A lysine in a surface loop marks the site considered here on 50S ribosomal protein L23 from Katanobacteria, beside a short helix and a patch of strand. The binder is an antibody Fv. All structures and binding effects described are model predictions, and none should be taken as an experimental finding.

Target sequence: MIQKPIISEKSMRLATEQVYMFEVSIDSNKKTIANDIESLYGVKPSAVRVQKRIGKSKRVLRAKKTRQTKTRKFAYVVVPKGKSIPGFDKVLEVDETENNES

Starting binder: VH: EVQLVESGGGVVQPGGSLRLSCVASGFTLSSYSMNWVRQAPGKGLEWVAFVQSGLGFKYYAESVRGRFTISRDDSKNTVFLQMDSLRPEDTAIYYCAKEGRYRSGYSYSYYADHWGQGTLVTVSS VL: QSALTQPASVSGSPGQSITISCTGTTSDVGNFDHVSWYQQHPGKAPKAIIFDVSRRLSGISNRFSGSKFGNTASLTISGLQAEDEADYYCAAHDDNNRTLFGGGTKVTVL

The two are predicted to dock like this:
Amino acid sequence: MIQKPIISEKSMRLATEQVYMFEVSIDSNKKTIANDIESLYGVKPSAVRVQKRIGKSKRVLRAKKTRQTKTRKFAYVVVPKGKSIPGFDKVLEVDETENNES
Amino acid sequence: EVQLVESGGGVVQPGGSLRLSCVASGFTLSSYSMNWVRQAPGKGLEWVAFVQSGLGFKYYAESVRGRFTISRDDSKNTVFLQMDSLRPEDTAIYYCAKEGRYRSGYSYSYYADHWGQGTLVTVSS
Amino acid sequence: QSALTQPASVSGSPGQSITISCTGTTSDVGNFDHVSWYQQHPGKAPKAIIFDVSRRLSGISNRFSGSKFGNTASLTISGLQAEDEADYYCAAHDDNNRTLFGGGTKVTVL
């Protein structure tokens, strides 16, 4: 299950290459993520890569150990060229110059 | 200037293997996706494989899936094509091509903006 | 994995205009504004001439123009010249980020 898009300089740079980053629920897999993307955005992904990040333990109360296991799962979703997912674009004019210089 | 130089072609028997290299210069390879495109003698262009920059997603033509592996080593400005289980129909000139991108409005379009001169692979019994 | 369909050959006299068609499907040419065209002279590597349907690369003559309608893209060469004699390929992407090339069109200048 898609939880939220991850918007950062890195993720916006990845979007210039058709790769979109999301935080997803721990029990999601490539297939469920692809289906969610298609339901949410009307786009079938061409590939999905999943990455699980184990959370670090933190003590919350001294009398009782609480394990802070904010384990997070992320998905890198590749969409077909010519399609896009909104909200990852910020700069409109930079890449045109690169195409014409050598 | 952008330059792409392919190497590693040669003559090999069916079932054999070759590894092609493409050395890039004149641009930051790690910022761009790269293609292999082949052309059999007297025939048209056929896209073979593609590797994205960044996370390195890979895509293959159905005719080579499971037999060819594209890879990149950005620290050496080099893209590779490992070709296994070669068949006579794989005989072709293999080109390395840089993927340019163009932002138009809210999306990008992509095209092979620079090509190498190719390396010949001949698979014959 | 659809192939893009081009005529095998097109010919014209110097000064005339010719058009090369490139027909795909709704899942490639029809659905995306990213059709590109490549020129290849004998013994040479291909060279990009048009991208994003109709945009010319730097240094490409305005005699070359591109368009798209439905599932068909077109390359038009006006004012045909001897140096335009070459093979021309269209390309598009499909829903799986694979590149599709047309079969190529040999242009002959009479």

Numbering runs sequentially along each chain, with H: marking the heavy chain, L: the light chain, and no prefix the target. Initially, Lys81 forms a salt bridge with H:Glu99 and lies against H:Tyr110 and L:His93, while H:Phe57 covers Val19, Ala47, Arg49 and Val78. Each candidate is built on the incumbent, the best design so far.

Judged against the incumbent, L:Asn31Ser with L:Asp95Tyr confers diminished predicted binding. The original residues only graze the target, L:Asn31 at Lys83 and L:Asp95 at Ser46 and Pro80. The variant cannot be placed reliably, and such marginal contacts do not explain the loss. The starting design stays.

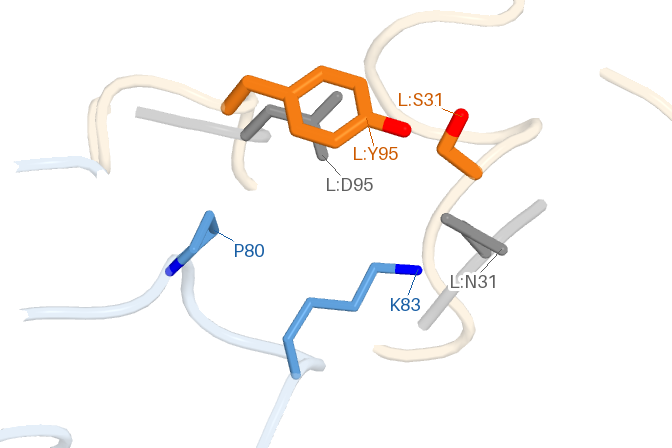
L:Asp95Tyr and L:Asn31Ser near Pro80 and Lys83, with old side chains gray, new ones orange and target residues blue. Each close-up shows one of several predicted models, with close polar atoms joined by dashes; the text counts only contacts that most of the models share.

H:Leu55Tyr with L:Asn31Trp leaves the modelled hold on the target looser than the incumbent's. H:Leu55, in CDR-H2, rests against Tyr76 and hydrogen-bonds through its backbone to Arg49. Both substitutions add bulk, which the interface may not accommodate, but no dependable pose emerges to show this. Neither is kept.

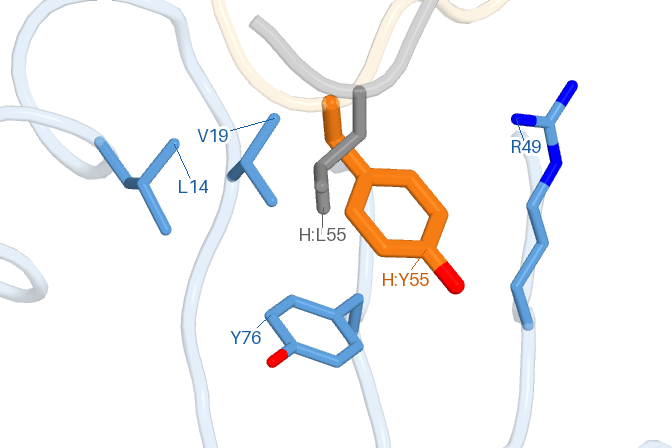
H:Leu55Tyr among Leu14, Val19, Arg49 and Tyr76.

Against the incumbent, the H:Ser31Asp and H:Gly54Val variant wins on predicted affinity. Both original residues merely brush Glu17. Now H:Asp31 forms a salt bridge with Arg13, and H:Val54 supplies a nonpolar side chain against Leu14 and Glu17. Glu17 trades its hydrogen bond with H:Ser53 for one with H:Ser33, and comes near the like charge of H:Glu99. Charge pairing or added burial could account for the gain, and both substitutions are carried forward.

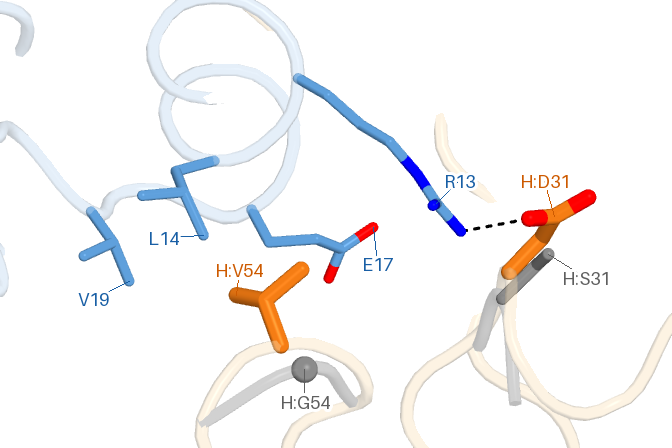
H:Gly54Val and H:Ser31Asp with Arg13, Leu14, Glu17 and Val19.

The binder carrying H:Tyr106Phe and L:Asn97Asp is predicted to underperform the incumbent by a wide margin. H:Tyr106 scarcely reaches Ser84 and Asp89, whereas L:Asn97 hydrogen-bonds to Ser46 and the backbone of Val79 and Lys81. Aspartate lacks the amide's hydrogen-bond donor and would face backbone carbonyls poorly, making it the likelier cause, although the variant's placement is uncertain. The pair is dropped.

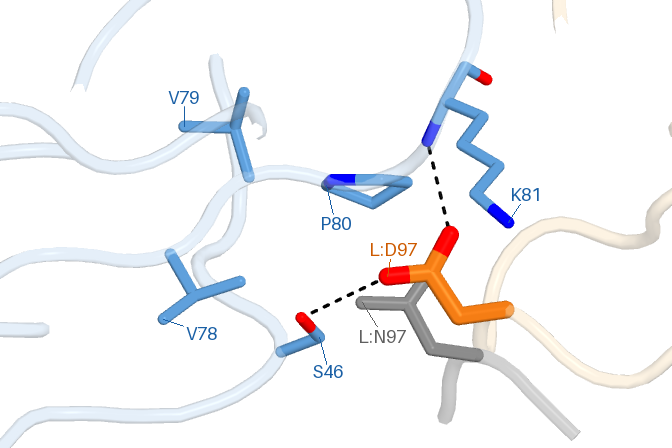
L:Asn97Asp beside Ser46, Val78, Val79, Pro80 and Lys81.

With H:Gln52Asn and H:Leu55Phe, computed binding is far weaker than that of the incumbent. The shorter asparagine may not reach the Glu17 backbone, to which H:Gln52 hydrogen-bonds, and a rigid ring may fit badly where H:Leu55 meets Leu14 and Tyr76. No trustworthy pose is available to test either idea, and the incumbent stands.

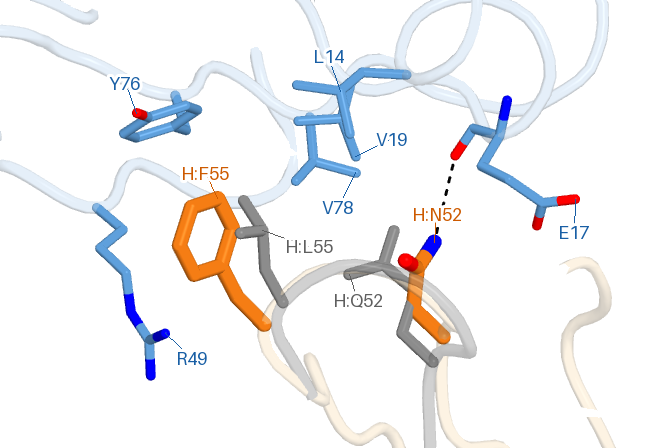
H:Leu55Phe and H:Gln52Asn with Leu14, Glu17, Val19, Arg49, Tyr76 and Val78.

H:Asp31Ser with H:Tyr106Lys confers essentially no change in predicted binding relative to the incumbent. The Arg13 salt bridge disappears, and H:Lys106 only skims Asp89. H:Ser53 regains its bond to Glu17, while H:Leu55 loses touch with Leu14. The salt bridge therefore seems dispensable, which points to H:Val54 as the source of the earlier gain, though compensation cannot be excluded. The incumbent is retained.

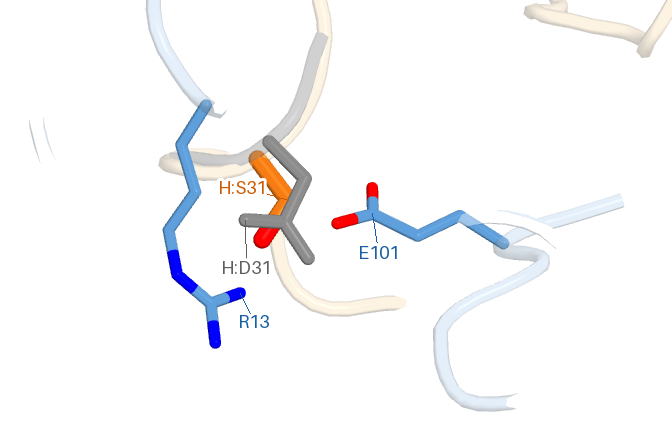
H:Asp31Ser with Arg13 and Glu101.

H:Phe50Val with H:Ser53Arg leaves the expected hold much looser than the incumbent's. H:Phe50 lies at the fringe of Lys81, and H:Ser53 at that of Glu17. Arginine could in principle pair with the glutamate, but the variant finds no credible placement. Crowding by arginine or a cavity left by the lost ring may be responsible, and both are discarded.

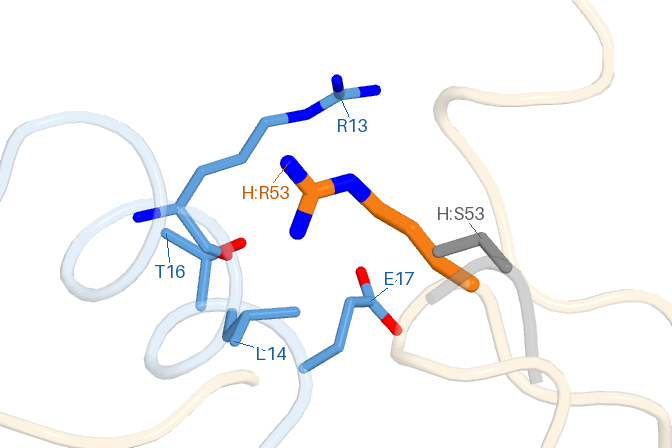
H:Ser53Arg laid onto the earlier design's pose, near Arg13, Leu14, Thr16 and Glu17.

The H:Val54Asp and H:Tyr108Ser variant loses heavily to the incumbent on predicted affinity. Aspartate puts a negative charge where valine lies against the nonpolar Leu14 and acidic Glu17, and serine removes the CDR-H3 ring that covers Thr16. Either is plausibly harmful, but the pose is unresolved and neither is adopted.

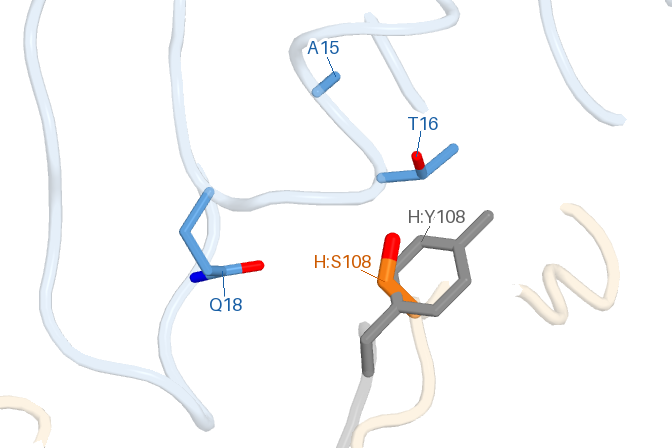
H:Tyr108Ser beside Ala15, Thr16 and Gln18.

Carrying H:Ser30Arg and H:Tyr108Ala, the binder is computed to fall far short of the incumbent, again without a reliable pose. H:Ser30 is just within reach of Arg13, so arginine there could be repelled. Alanine, like serine, cannot replace the ring over Thr16, and the recurrence suggests that this cover matters. The incumbent remains.

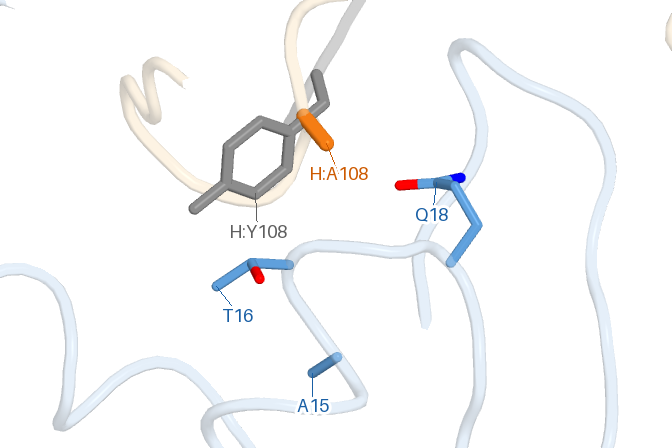
H:Tyr108Ala beside Ala15, Thr16 and Gln18.

For H:Leu55Val with H:Tyr110Val, predicted binding is much weaker than the incumbent's. H:Tyr110 hydrogen-bonds to Gln18 and the Thr16 backbone while lying against Gln18 and Lys81, and valine offers neither its hydroxyl nor its reach. The shortened H:Val55 might also miss Leu14 and Tyr76. With the placement in doubt, these remain inferences, and the candidate is set aside.

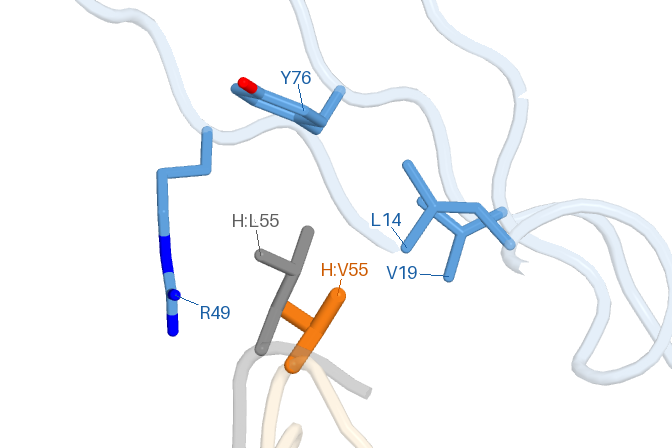
H:Leu55Val laid onto the earlier design's pose, among Leu14, Val19, Arg49 and Tyr76.

Judged against the incumbent, H:Gln52Ile with L:Phe32Leu confers improved predicted binding. H:Ile52 exchanges the hydrogen bond to the Glu17 backbone for nonpolar contact with Val19 and Val78. L:Leu32 gives up the phenylalanine's contact with the loop from Pro80 to Lys83. Meanwhile H:Phe50 settles against Lys81, H:Tyr59 hydrogen-bonds to Ser46, and H:Glu99 no longer crowds Glu17, although H:Tyr110 loses its bond to Gln18. Burying the two target valines is an attractive explanation, but the substitutions are not tested separately. Both enter the incumbent.

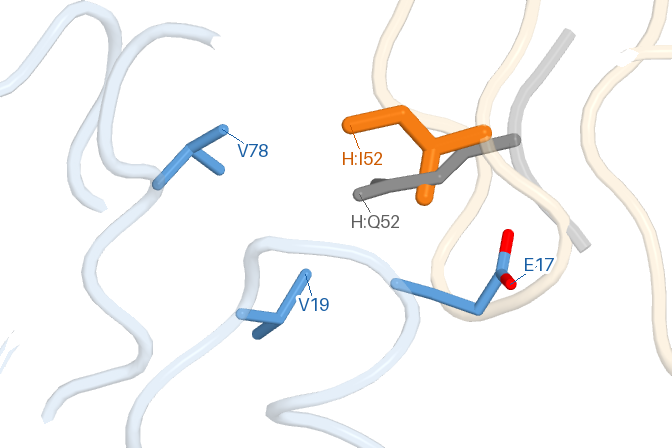
H:Gln52Ile with Glu17, Val19 and Val78.

H:Tyr59Leu with H:Arg101Asn leaves the modelled grip far looser than the incumbent's. H:Leu59 loses the tyrosine's hydrogen bond and contact with Ser46. H:Asn101 hardly reaches Thr16, against which the arginine lay, and cannot keep its salt bridge to Glu17. Contacts gained elsewhere, including a restored bond from H:Tyr110 to Gln18, apparently fail to compensate. Neither substitution is retained.

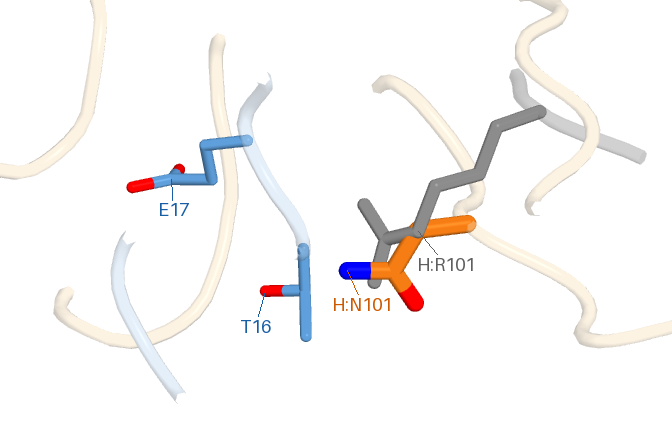
H:Arg101Asn beside Thr16 and Glu17.

Against the incumbent, the H:Tyr106Gly and H:Ser107Gly variant comes out ahead on predicted affinity. H:Tyr106, which by now rests on Asp89, gives way to a glycine that only grazes Ser84 and Asp89, while H:Gly107 stays as marginal to Ser84 as the serine was. H:Ile52 gains contact with Glu17, but H:Arg101 loses its salt bridge there. These contacts do not explain the gain; perhaps the glycines let CDR-H3 settle with less strain. Both are carried forward.

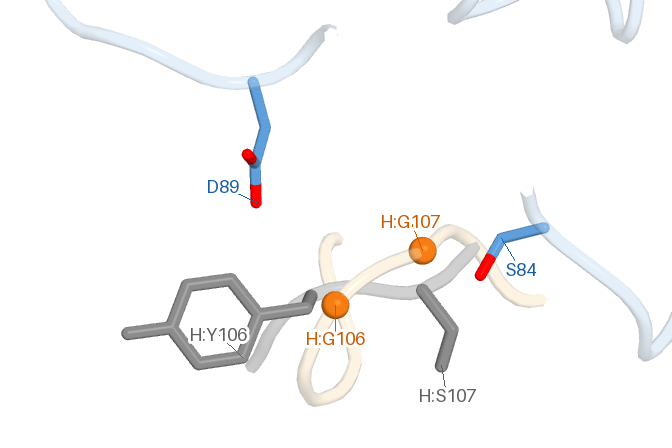
H:Tyr106Gly and H:Ser107Gly near Ser84 and Asp89.

The binder bearing H:Leu55Tyr and H:Tyr108Asn is expected to underperform the incumbent markedly. H:Tyr55 keeps the backbone bond to Arg49, leans on that residue and adds a hydrogen bond to Tyr76. H:Asn108 still touches Thr16 and bonds to the Ala15 backbone. The pose shifts, however, so these new bonds may come at the expense of overall fit. The incumbent is unchanged.

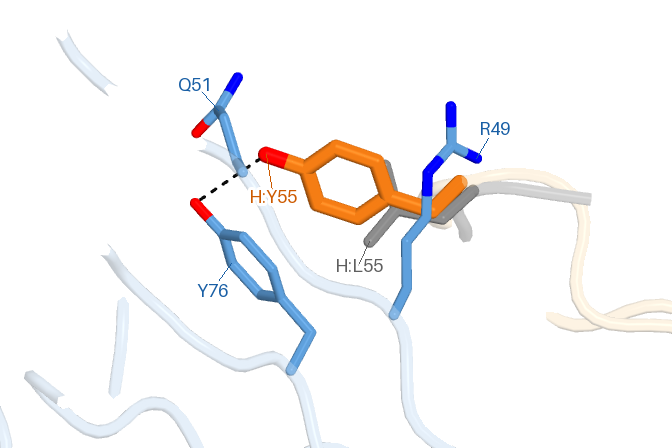
H:Leu55Tyr with Arg49, Gln51 and Tyr76.

With H:Arg101Ser and H:Tyr108Ser, computed binding is far weaker than the incumbent's, and no convincing pose results. Both large side chains lie against Thr16, and two serines would presumably leave it exposed. The pair is not taken up.

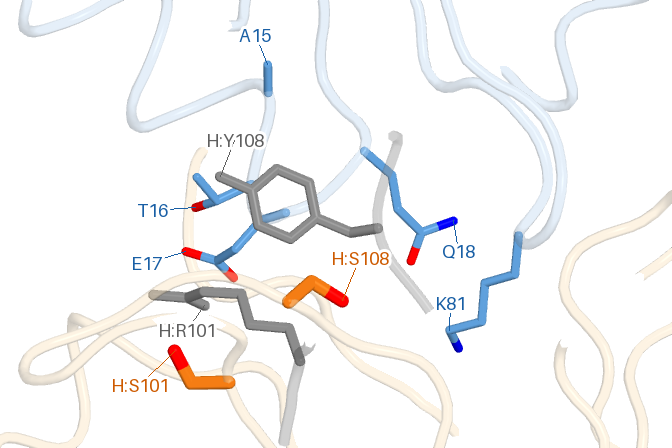
H:Tyr108Ser and H:Arg101Ser laid onto the earlier design's pose, with Ala15, Thr16, Glu17, Gln18 and Lys81.

The best design thus combines H:Ser31Asp, H:Gln52Ile, H:Gly54Val, H:Tyr106Gly, H:Ser107Gly and L:Phe32Leu. It is predicted to bind far better than the start, with moderate confidence in the modelled interface.

Final binder: VH: EVQLVESGGGVVQPGGSLRLSCVASGFTLSDYSMNWVRQAPGKGLEWVAFVISVLGFKYYAESVRGRFTISRDDSKNTVFLQMDSLRPEDTAIYYCAKEGRYRSGGGYSYYADHWGQGTLVTVSS VL: QSALTQPASVSGSPGQSITISCTGTTSDVGNLDHVSWYQQHPGKAPKAIIFDVSRRLSGISNRFSGSKFGNTASLTISGLQAEDEADYYCAAHDDNNRTLFGGGTKVTVL

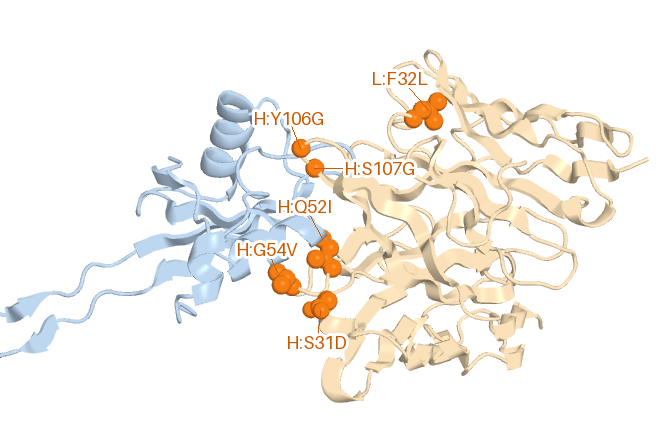
The whole final complex, with the target pale blue, the binder pale orange and side chains differing from the start as orange spheres.

For this target, the predictions favor a nonpolar CDR-H2, with H:Ile52, H:Val54, H:Leu55 and H:Phe57 covering Leu14, Val19, Tyr76 and Val78. They favor large side chains around Thr16, as in H:Arg101, H:Tyr108 and H:Tyr110, and polar partners at H:Ser33 and H:Ser53 for Glu17, H:Tyr59 for Ser46 and L:Asn97 for the Lys81 backbone. Opposite charges persist at H:Glu99 for Lys81 and H:Arg103 for Asp89, though neither is varied, while glycine suits H:106 and H:107. Since every substitution comes with a partner, the cautions are provisional: the predictions disfavor replacing H:Leu55 with a ring or valine, shrinking the residues around Thr16, and placing an acid at H:54 or L:97.